A glutamate on one of the target's helices is ringed by nanobody side chains: arginines pair with its charge, a serine hydrogen bonds to it, and a leucine and an isoleucine lie against it. Beside it runs a strand whose backbone is open to hydrogen bonding. The target is a DUF503 domain-containing protein from Desulfuromonadia.

Target sequence: MIVGTARFDLRLHGVQSLKQKRSVIQRLLHQLRTSCPVSVAEVGHNDLLQRSLIGACIVSTSEELIDSVLRRLETKIETSGSVEMIDSETELIHYGELLH

Starting nanobody: EVQLVESGGGLVQAGGSLRLSCAASGSTLSGLRSRWYRQAPGKQRELVASINSKGRGIYVDSVKGRFTISRDNAENTLYLQMNSLKPEDTAVYYCWDPDPENLDADYWGQGTQVTVSS

This is the structural model for those sequences.
Amino acid sequence: MIVGTARFDLRLHGVQSLKQKRSVIQRLLHQLRTSCPVSVAEVGHNDLLQRSLIGACIVSTSEELIDSVLRRLETKIETSGSVEMIDSETELIHYGELLH
Amino acid sequence: EVQLVESGGGLVQAGGSLRLSCAASGSTLSGLRSRWYRQAPGKQRELVASINSKGRGIYVDSVKGRFTISRDNAENTLYLQMNSLKPEDTAVYYCWDPDPENLDADYWGQGTQVTVSS
């Protein structure tokens, strides 16, 4: 079992209220969920109007599938034009097979 | 404060190659995501490629497979290798780097002209 994780550090230009931020972030999260087989949420900078940290994860037995999905996710954020990605990081976490 | 200076532009025939450089001075590159943009005459500036802190590049569809973004942190320089150039790649190319300490501040180079003739 392999778990892939990603974190995307975002800048939200021109956001002036938490209501506006929530609208921008929920729209982005919806777009990401519908395009990629990932769990995704805001995981940091929640109280900052013009910053957001988005976390994502996926489970598979294939490193290649995880890498492909997480790259597609990052590309969608970077090319969307709706938010500005300051940086990103991905990790693979391997687990043993035994449940006995 | 960092200053970004692009170089390596010029006139090249279609199918040719150029390597653009973006040198940081006055300070270092942020170590975060850096980008190349371009602006053709009469058009809006558009993203070309970006590279994250771990060196992973992302490209717009029109340049994917032809352009490669890279960064040398020891030389404090961002690169764009451009292969199989087309007349539609003609533009002023700009490098971009964020200010990691000021969310509203970004650094832009002054640009380097790339002209691709048929």

Residues are numbered sequentially along each chain, not by an antibody scheme, which makes that glutamate Glu78. Every structure here is computed, and every verdict on binding is drawn from those models rather than from measurement.

The first design changes the nanobody's serine 50 to asparagine. This CDR2 serine sits against the target's Glu78 and hydrogen bonds to it. The design comes out far behind in the prediction, with no reliable placement on the target. Asparagine can make hydrogen bonds too, so its extra size may be the trouble. The starting sequence stays the best design so far.

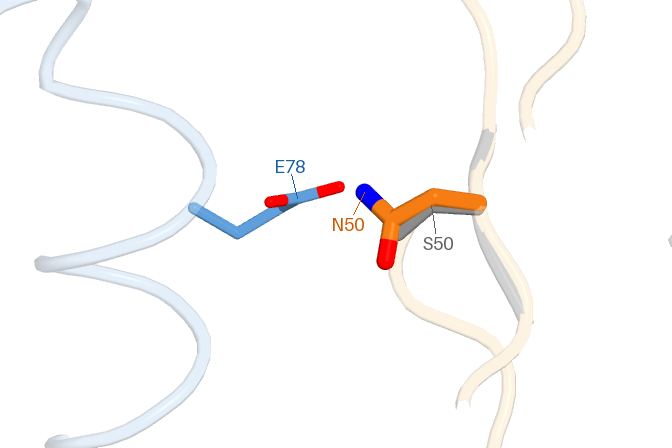
Serine 50 to asparagine near Glu78, overlaid on the earlier pose, with the old side chain gray, the new one orange and the target blue. The close-ups each come from a single predicted structure, whose polar contacts are dashed; a bond that most other predictions lack is treated as absent in the text.

The next design combines leucine 32 to proline, arginine 33 to tyrosine and arginine 35 to leucine in CDR1 with proline 98 to phenylalanine in CDR3. Leu32 rests on the target's Ile86 and Asp87, and Pro98 grazes its Arg11. Arg33 forms salt bridges with Glu74 and Glu78 and holds the strand at Met85, Ile86 and Ser88, while Arg35 binds Glu78 and the Met85 backbone. The modelled interaction gets much weaker, and no convincing complex forms. Removing both positive charges from an acidic patch is a plausible cause, though no single mutation can be blamed.

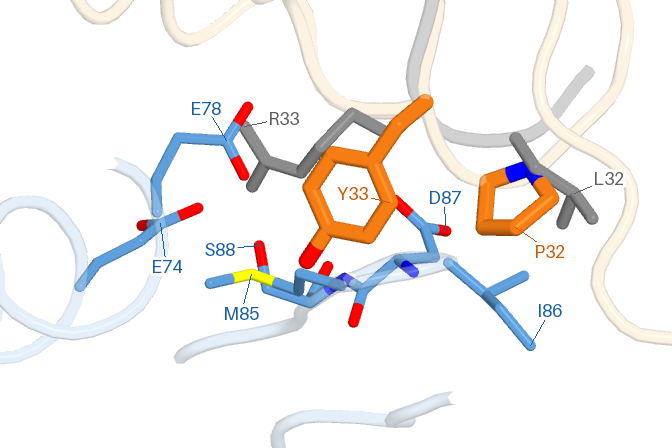
Arginine 33 to tyrosine and leucine 32 to proline, overlaid on the earlier pose, with the target's Glu74, Glu78 and Met85 to Ser88.

Changing proline 98 to alanine alters only that faint CDR3 contact with the target's Arg11. The prediction comes out about level. The alanine brushes Ile86 instead, and a few contacts with the target strand drop away elsewhere. The proline ring seems dispensable, but the mutation gains nothing and is not kept.

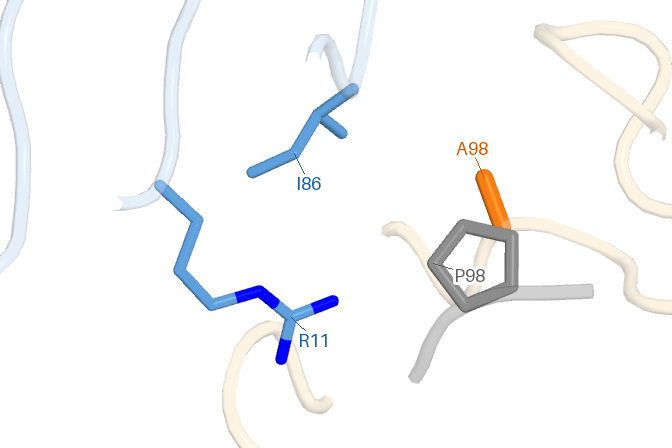
Proline 98 to alanine, with the target's Arg11 and Ile86.

Next door, aspartate 99 to isoleucine replaces a CDR3 residue that has no lasting contact with the target. The modelled interaction is essentially unchanged. Isoleucine finds no partner either, although the nanobody's Pro98 now meets Ile86 and its Asp106 reaches His13. A hydrophobic side chain presumably needs something to bury itself against. The starting design stands.

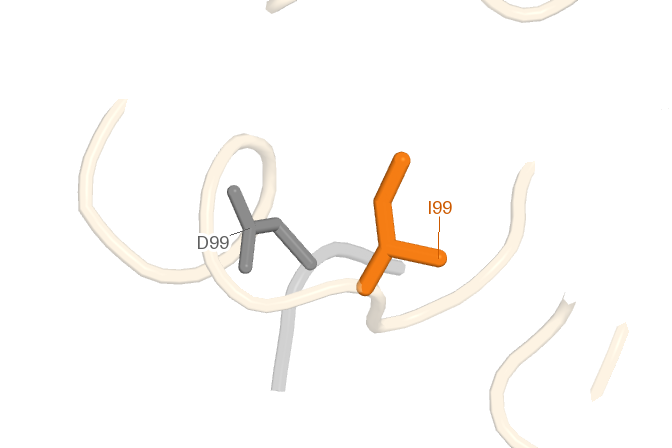
Aspartate 99 to isoleucine, with no target residue near enough to draw.

Isoleucine 58 to tyrosine changes the CDR2 side chain that lies across the target helix at Glu74, Thr75 and Glu78. This design falls far behind in the prediction and has no dependable binding mode. Even charged residues have carbon stems that a compact aliphatic group can cover, and a large aromatic ring probably fits them poorly.

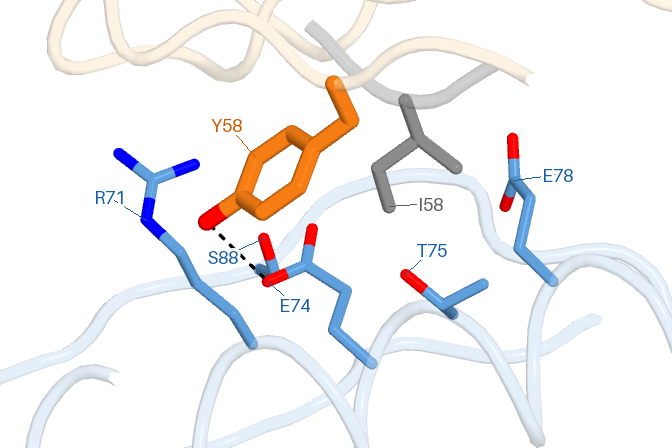
Isoleucine 58 to tyrosine, with the target's Arg71, Glu74, Thr75 and Glu78.

In CDR3, aspartate 106 to asparagine removes a charge while keeping the shape. The aspartate forms a salt bridge with the target's Arg11 but also sits close to the negative Glu84. The design comes out ahead in the prediction. Asn106 holds no steady contact here, but the nanobody's Asp104 takes over the pairing with Arg11, and CDR2 gains hydrogen bonds to Arg71 and the Ser88 backbone. The likely benefit is relief from repulsion while a neighbour replaces the salt bridge. This becomes the best design so far.

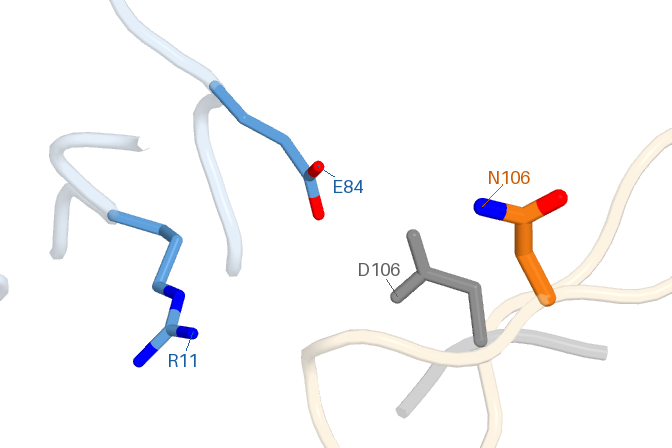
Aspartate 106 to asparagine, with the target's Arg11 and Glu84.

On that background, arginine 33 to histidine alters the CDR1 residue that links the target's Glu74 and Glu78 to its strand. The modelled interaction gets weaker. Histidine keeps hold of the strand, from Met85 to Ser88, but both salt bridges disappear, as do CDR2 contacts with Asp67 and Arg71. Shorter and mostly neutral, it seems able to do only half of arginine's job. Arg33 stays.

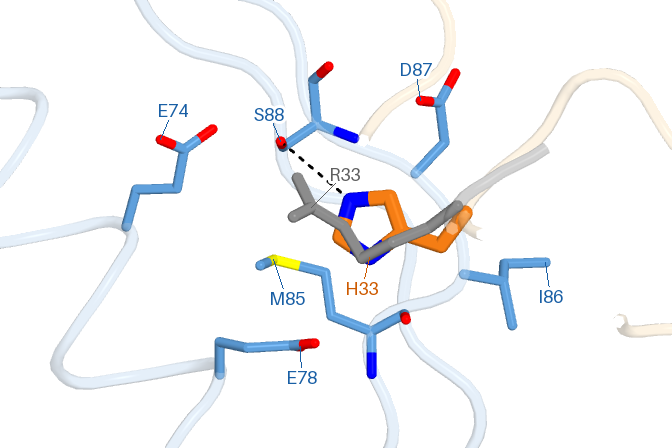
Arginine 33 to histidine, with the target's Glu74, Glu78 and Met85 to Ser88.

Another design brings together leucine 32 to phenylalanine, arginine 35 to asparagine, tryptophan 96 to phenylalanine and leucine 103 to arginine. Leu32 and Trp96 only skim the target's Ile86 and Glu84, respectively. Arg35 binds Glu78 and the Met85 backbone, and CDR3's Leu103 leans on Arg51 and Ile86. The prediction puts it far behind, without a trustworthy complex. Losing a salt bridge to Glu78 could hurt, as could placing a positive charge beside Arg51, but the effects cannot be separated.

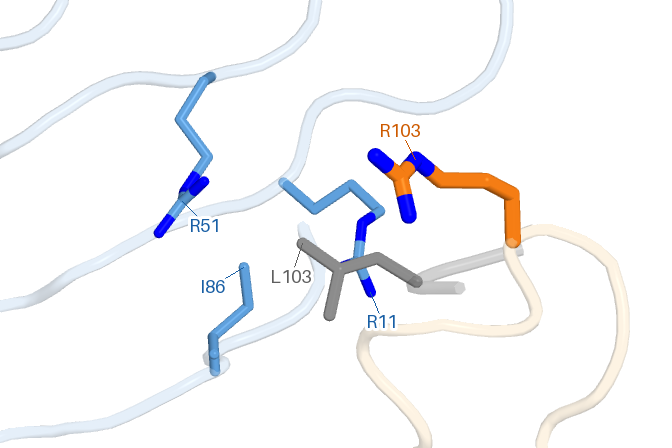
Leucine 103 to arginine, with the target's Arg11, Arg51 and Ile86.

Arginine 33 to glycine removes the whole side chain that reaches the target's Glu74, Glu78, Met85 and Ser88. The modelled interaction gets far weaker, and the nanobody no longer settles in a definite place. Histidine at least kept side-chain contact with the strand. Glycine offers none and may loosen the loop as well.

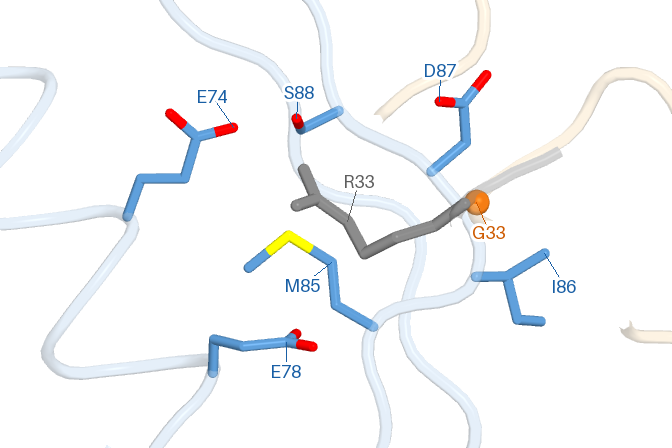
Arginine 33 to glycine, with the target's Glu74, Glu78 and Met85 to Ser88.

The following design carries arginine 33 to tyrosine, arginine 35 to lysine, asparagine 52 to glutamine and arginine 56 to leucine. The CDR1 arginines both pair with the target's Glu78. In CDR2, Asn52 hydrogen bonds to Ser88, and Arg56 pairs with Asp67 and Glu74 while lying against the like-charged Arg71. The design comes out far behind in the prediction. Lys35 preserves the Glu78 salt bridge, Tyr33 covers the strand, Tyr33 and Gln52 hydrogen bond to Glu74, and Leu56 rests on Arg71. The salt bridges from positions 33 and 56 are gone, however, and that combined loss may explain the drop.

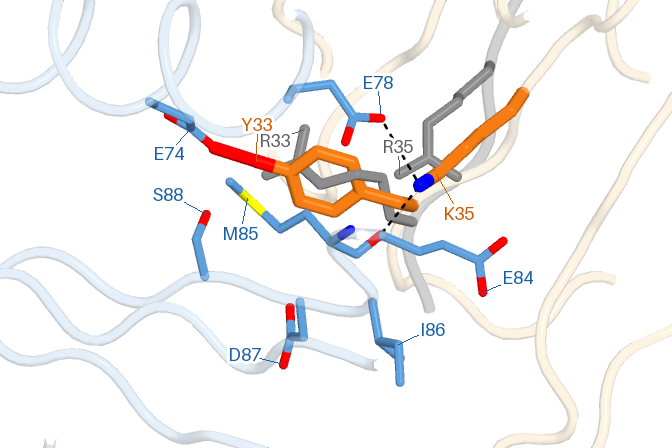
Arginine 33 to tyrosine and arginine 35 to lysine, with the target's Glu74, Glu78 and Glu84 to Ser88.

Asparagine 52 to threonine changes the CDR2 residue that hydrogen bonds to the side chain and backbone of the target's Ser88. The modelled interaction weakens sharply. Threonine makes only glancing contact with Glu74, the nanobody's Ser53 loses its bonds to Asp87, and its Arg56 parts from Asp67. The shorter, branched side chain appears to unsettle the surrounding loop, so Asn52 is retained.

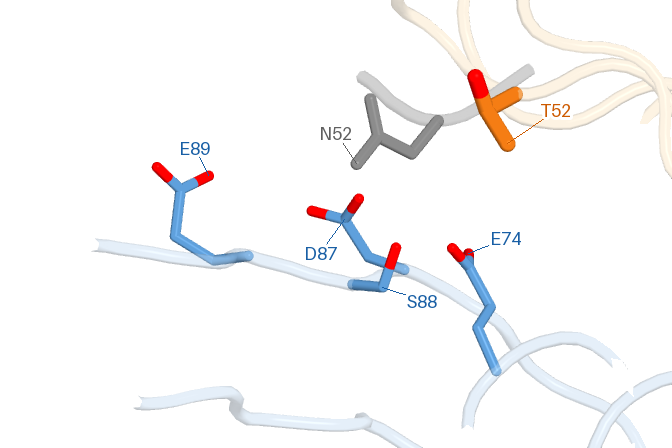
Asparagine 52 to threonine, with the target's Glu74, Asp87, Ser88 and Glu89.

Isoleucine 58 to lysine puts a positive charge where the nanobody covers the target's Glu74, Thr75 and Glu78. The design lands far behind in the prediction, with no credible docking. Taken with the tyrosine result, this suggests that the spot depends on a snug nonpolar fit, which a charge complementary to the glutamates cannot replace.

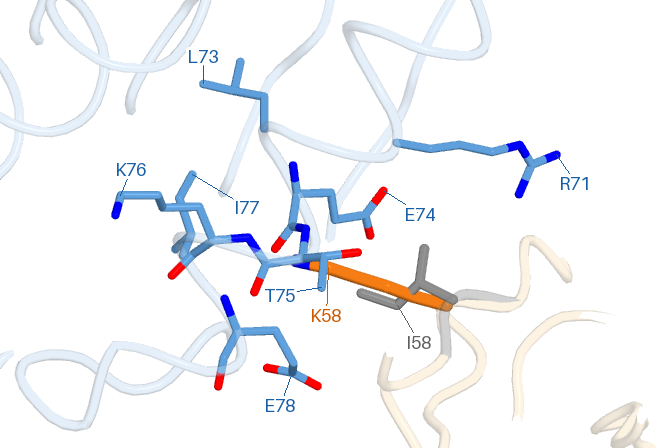
Isoleucine 58 to lysine, overlaid on the earlier pose, with the target helix including Arg71, Glu74, Thr75 and Glu78.

The next design combines arginine 35 to lysine, serine 53 to asparagine, arginine 56 to asparagine and alanine 105 to tyrosine. Arg35 binds the target's Glu78 and Met85 backbone, Ser53 hydrogen bonds to Asp87, Arg56 pairs with Asp67 and Glu74 beside Arg71, and Ala105 has no regular partner. The modelled interaction gets stronger. Lys35 keeps the salt bridge and backbone bond, and Asn53 reaches Glu89 and the Ser88 backbone, while Asn52 lets go of Ser88. Asn56 and Tyr105 lightly touch Arg71 and Arg11, respectively. Less repulsion near Arg71 may help, but this comparison cannot divide the credit. All four mutations enter the best design so far.

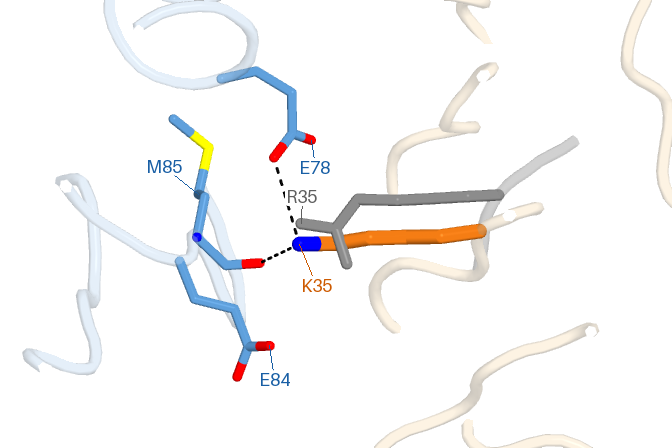
Arginine 35 to lysine, with the target's Glu78, Glu84 and Met85.

Aspartate 104 to tyrosine replaces a CDR3 residue that now forms a salt bridge with the target's Arg51. The design comes out behind in the prediction. The ring lies against Arg51, but the charge pair is gone and the nanobody's Leu103 slips off Ile86. Acidity seems useful on this positive flank of the site, and Asp104 stays.

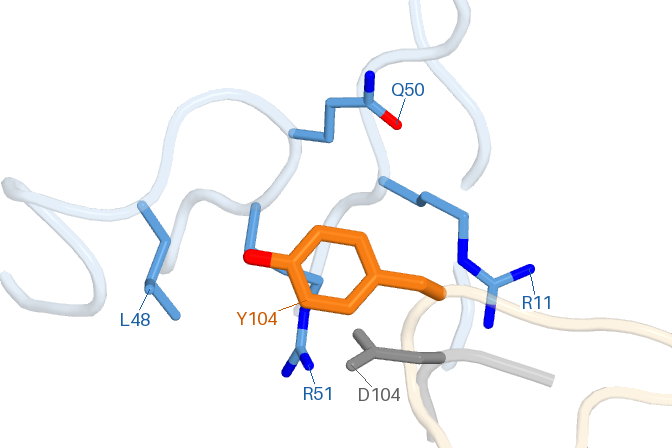
Aspartate 104 to tyrosine, with the target's Arg11, Leu48, Gln50 and Arg51.

Serine 50 to tyrosine keeps a hydroxyl at the CDR2 position that hydrogen bonds to the target's Glu78, but mounts it on a ring. The modelled interaction is far weaker, and the nanobody's placement becomes uncertain. Both asparagine and tyrosine are larger than serine, which points to a shortage of room here.

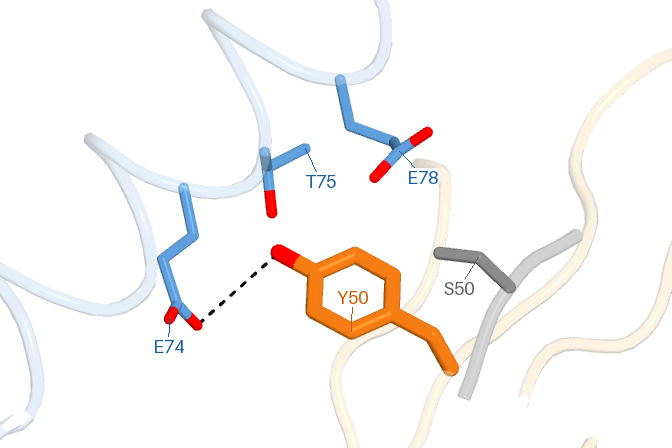
Serine 50 to tyrosine, with the target's Glu74, Thr75 and Glu78.

Arginine 33 to histidine then appears alongside asparagine 53 to phenylalanine, tyrosine 59 to phenylalanine and proline 98 to asparagine. Arg33 bridges the target's glutamates and strand, Asn53 bonds to Ser88 and Glu89, Tyr59 grazes Thr79, and Pro98 rests on Ile86. The design trails far behind in the prediction and yields no well-defined complex. Histidine was already costly alone, and phenylalanine cannot make Asn53's side-chain hydrogen bonds, but each mutation's share is unknown.

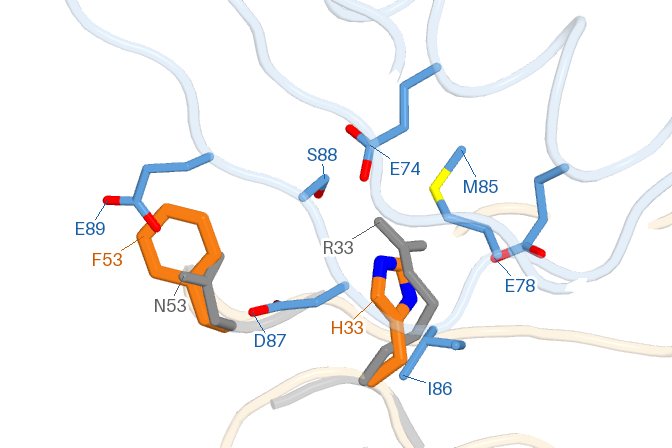
Arginine 33 to histidine and asparagine 53 to phenylalanine, overlaid on the earlier pose, with the target's Glu74, Glu78 and Met85 to Glu89.

Lysine 35 to arginine restores the original CDR1 residue at the contact with the target's Glu78 and Met85 backbone. The modelled interaction gets weaker. Arginine makes the same bonds, but the nanobody's Leu32 loses touch with Asp87 and its Arg33 with Ile86. The slimmer lysine may let the loop sit better on the strand. This reversal shows that lysine contributes to the predicted gain in this background, and it stays.

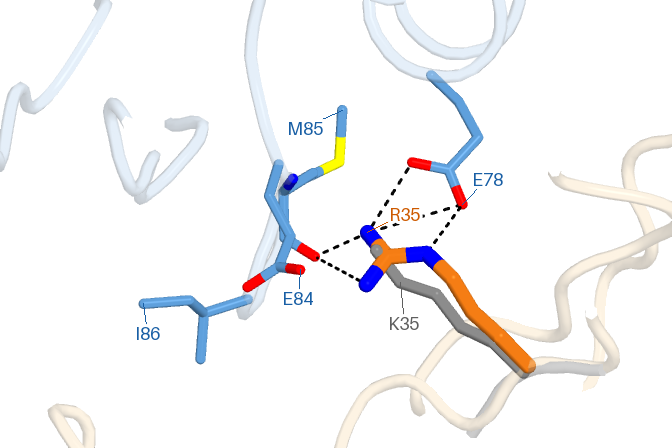
Lysine 35 to arginine, with the target's Glu78, Glu84, Met85 and Ile86.

Leucine 32 to isoleucine moves the branch point of a CDR1 side chain resting against the target's Asp87. The design comes out ahead in the prediction. Isoleucine touches the same residue, so the contacts do not explain the gain, though a subtle change in fit is possible. It is carried into the best design so far.

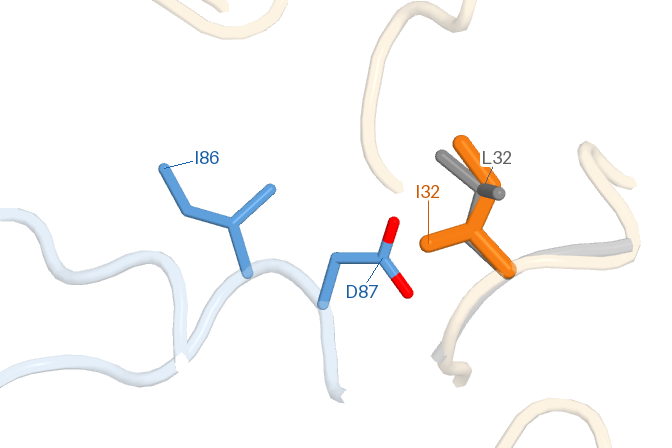
Leucine 32 to isoleucine, with the target's Ile86 and Asp87.

Arginine 33 to tyrosine, this time alone, replaces the side chain that pairs with the target's Glu74 and Glu78 and contacts Met85, Ile86 and Ser88. The prediction places it behind. Tyrosine spreads along the strand from Met85 to Ser88 and hydrogen bonds to Glu74, but both salt bridges vanish, and the nanobody's Asn53 trades Glu89 for the Ser88 backbone. As with histidine, strand coverage apparently cannot make up for the missing charge.

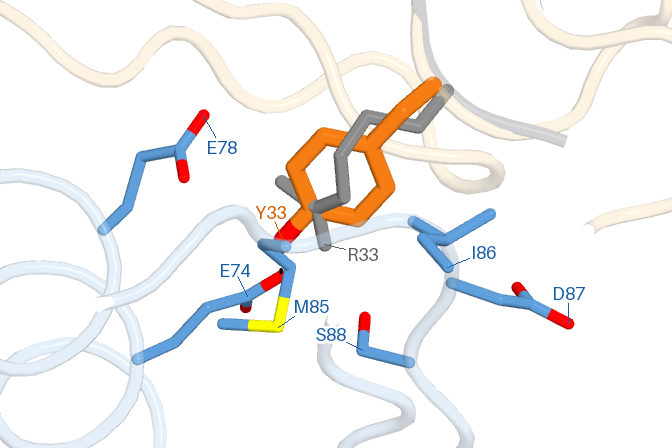
Arginine 33 to tyrosine, with the target's Glu74, Glu78 and Met85 to Ser88.

The best design overall is therefore the one that introduced Ile32, which also carries Lys35, Asn53, Asn56, Tyr105 and Asn106. It comes out far ahead of the start in the prediction, with a confidently modelled interface.

Final nanobody: EVQLVESGGGLVQAGGSLRLSCAASGSTLSGIRSKWYRQAPGKQRELVASINNKGNGIYVDSVKGRFTISRDNAENTLYLQMNSLKPEDTAVYYCWDPDPENLDYNYWGQGTQVTVSS

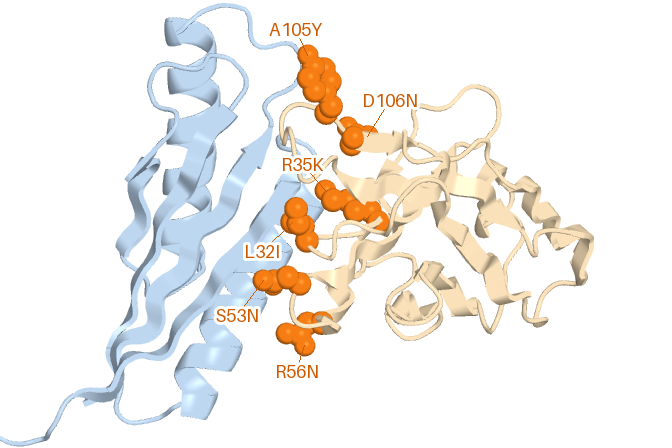
The final complex, with the target pale blue, the nanobody pale orange and the side chains that differ from the start as orange spheres.

The predictions favor a binder that brings positive charge to the target's Glu74 and Glu78 while holding the neighbouring strand. Nanobody position 33 does best with arginine, which spans both features, and position 35 with lysine, which links Glu78 to the Met85 backbone. Against the helix, the models prefer a small serine at 50 and a compact, nonpolar isoleucine at 58. Along the strand they favor isoleucine at 32, and asparagine at 52 over threonine. In the final model, Asn52, Asn53 and Lys54 hydrogen bond to the target's Glu74, Glu89 and Thr90, respectively.

In CDR3, the preferred arrangement is an aspartate at 104 facing the target's Arg51 and a neutral asparagine at 106, which contacts Arg11 in the final model without setting a negative charge near Glu84. Positions 98 and 99 tolerate the single changes tried. The changes to avoid, on these predictions, are removing Arg33's charge, enlarging Ser50, making position 58 aromatic or charged, and trading a salt bridge for a ring that only adds surface contact.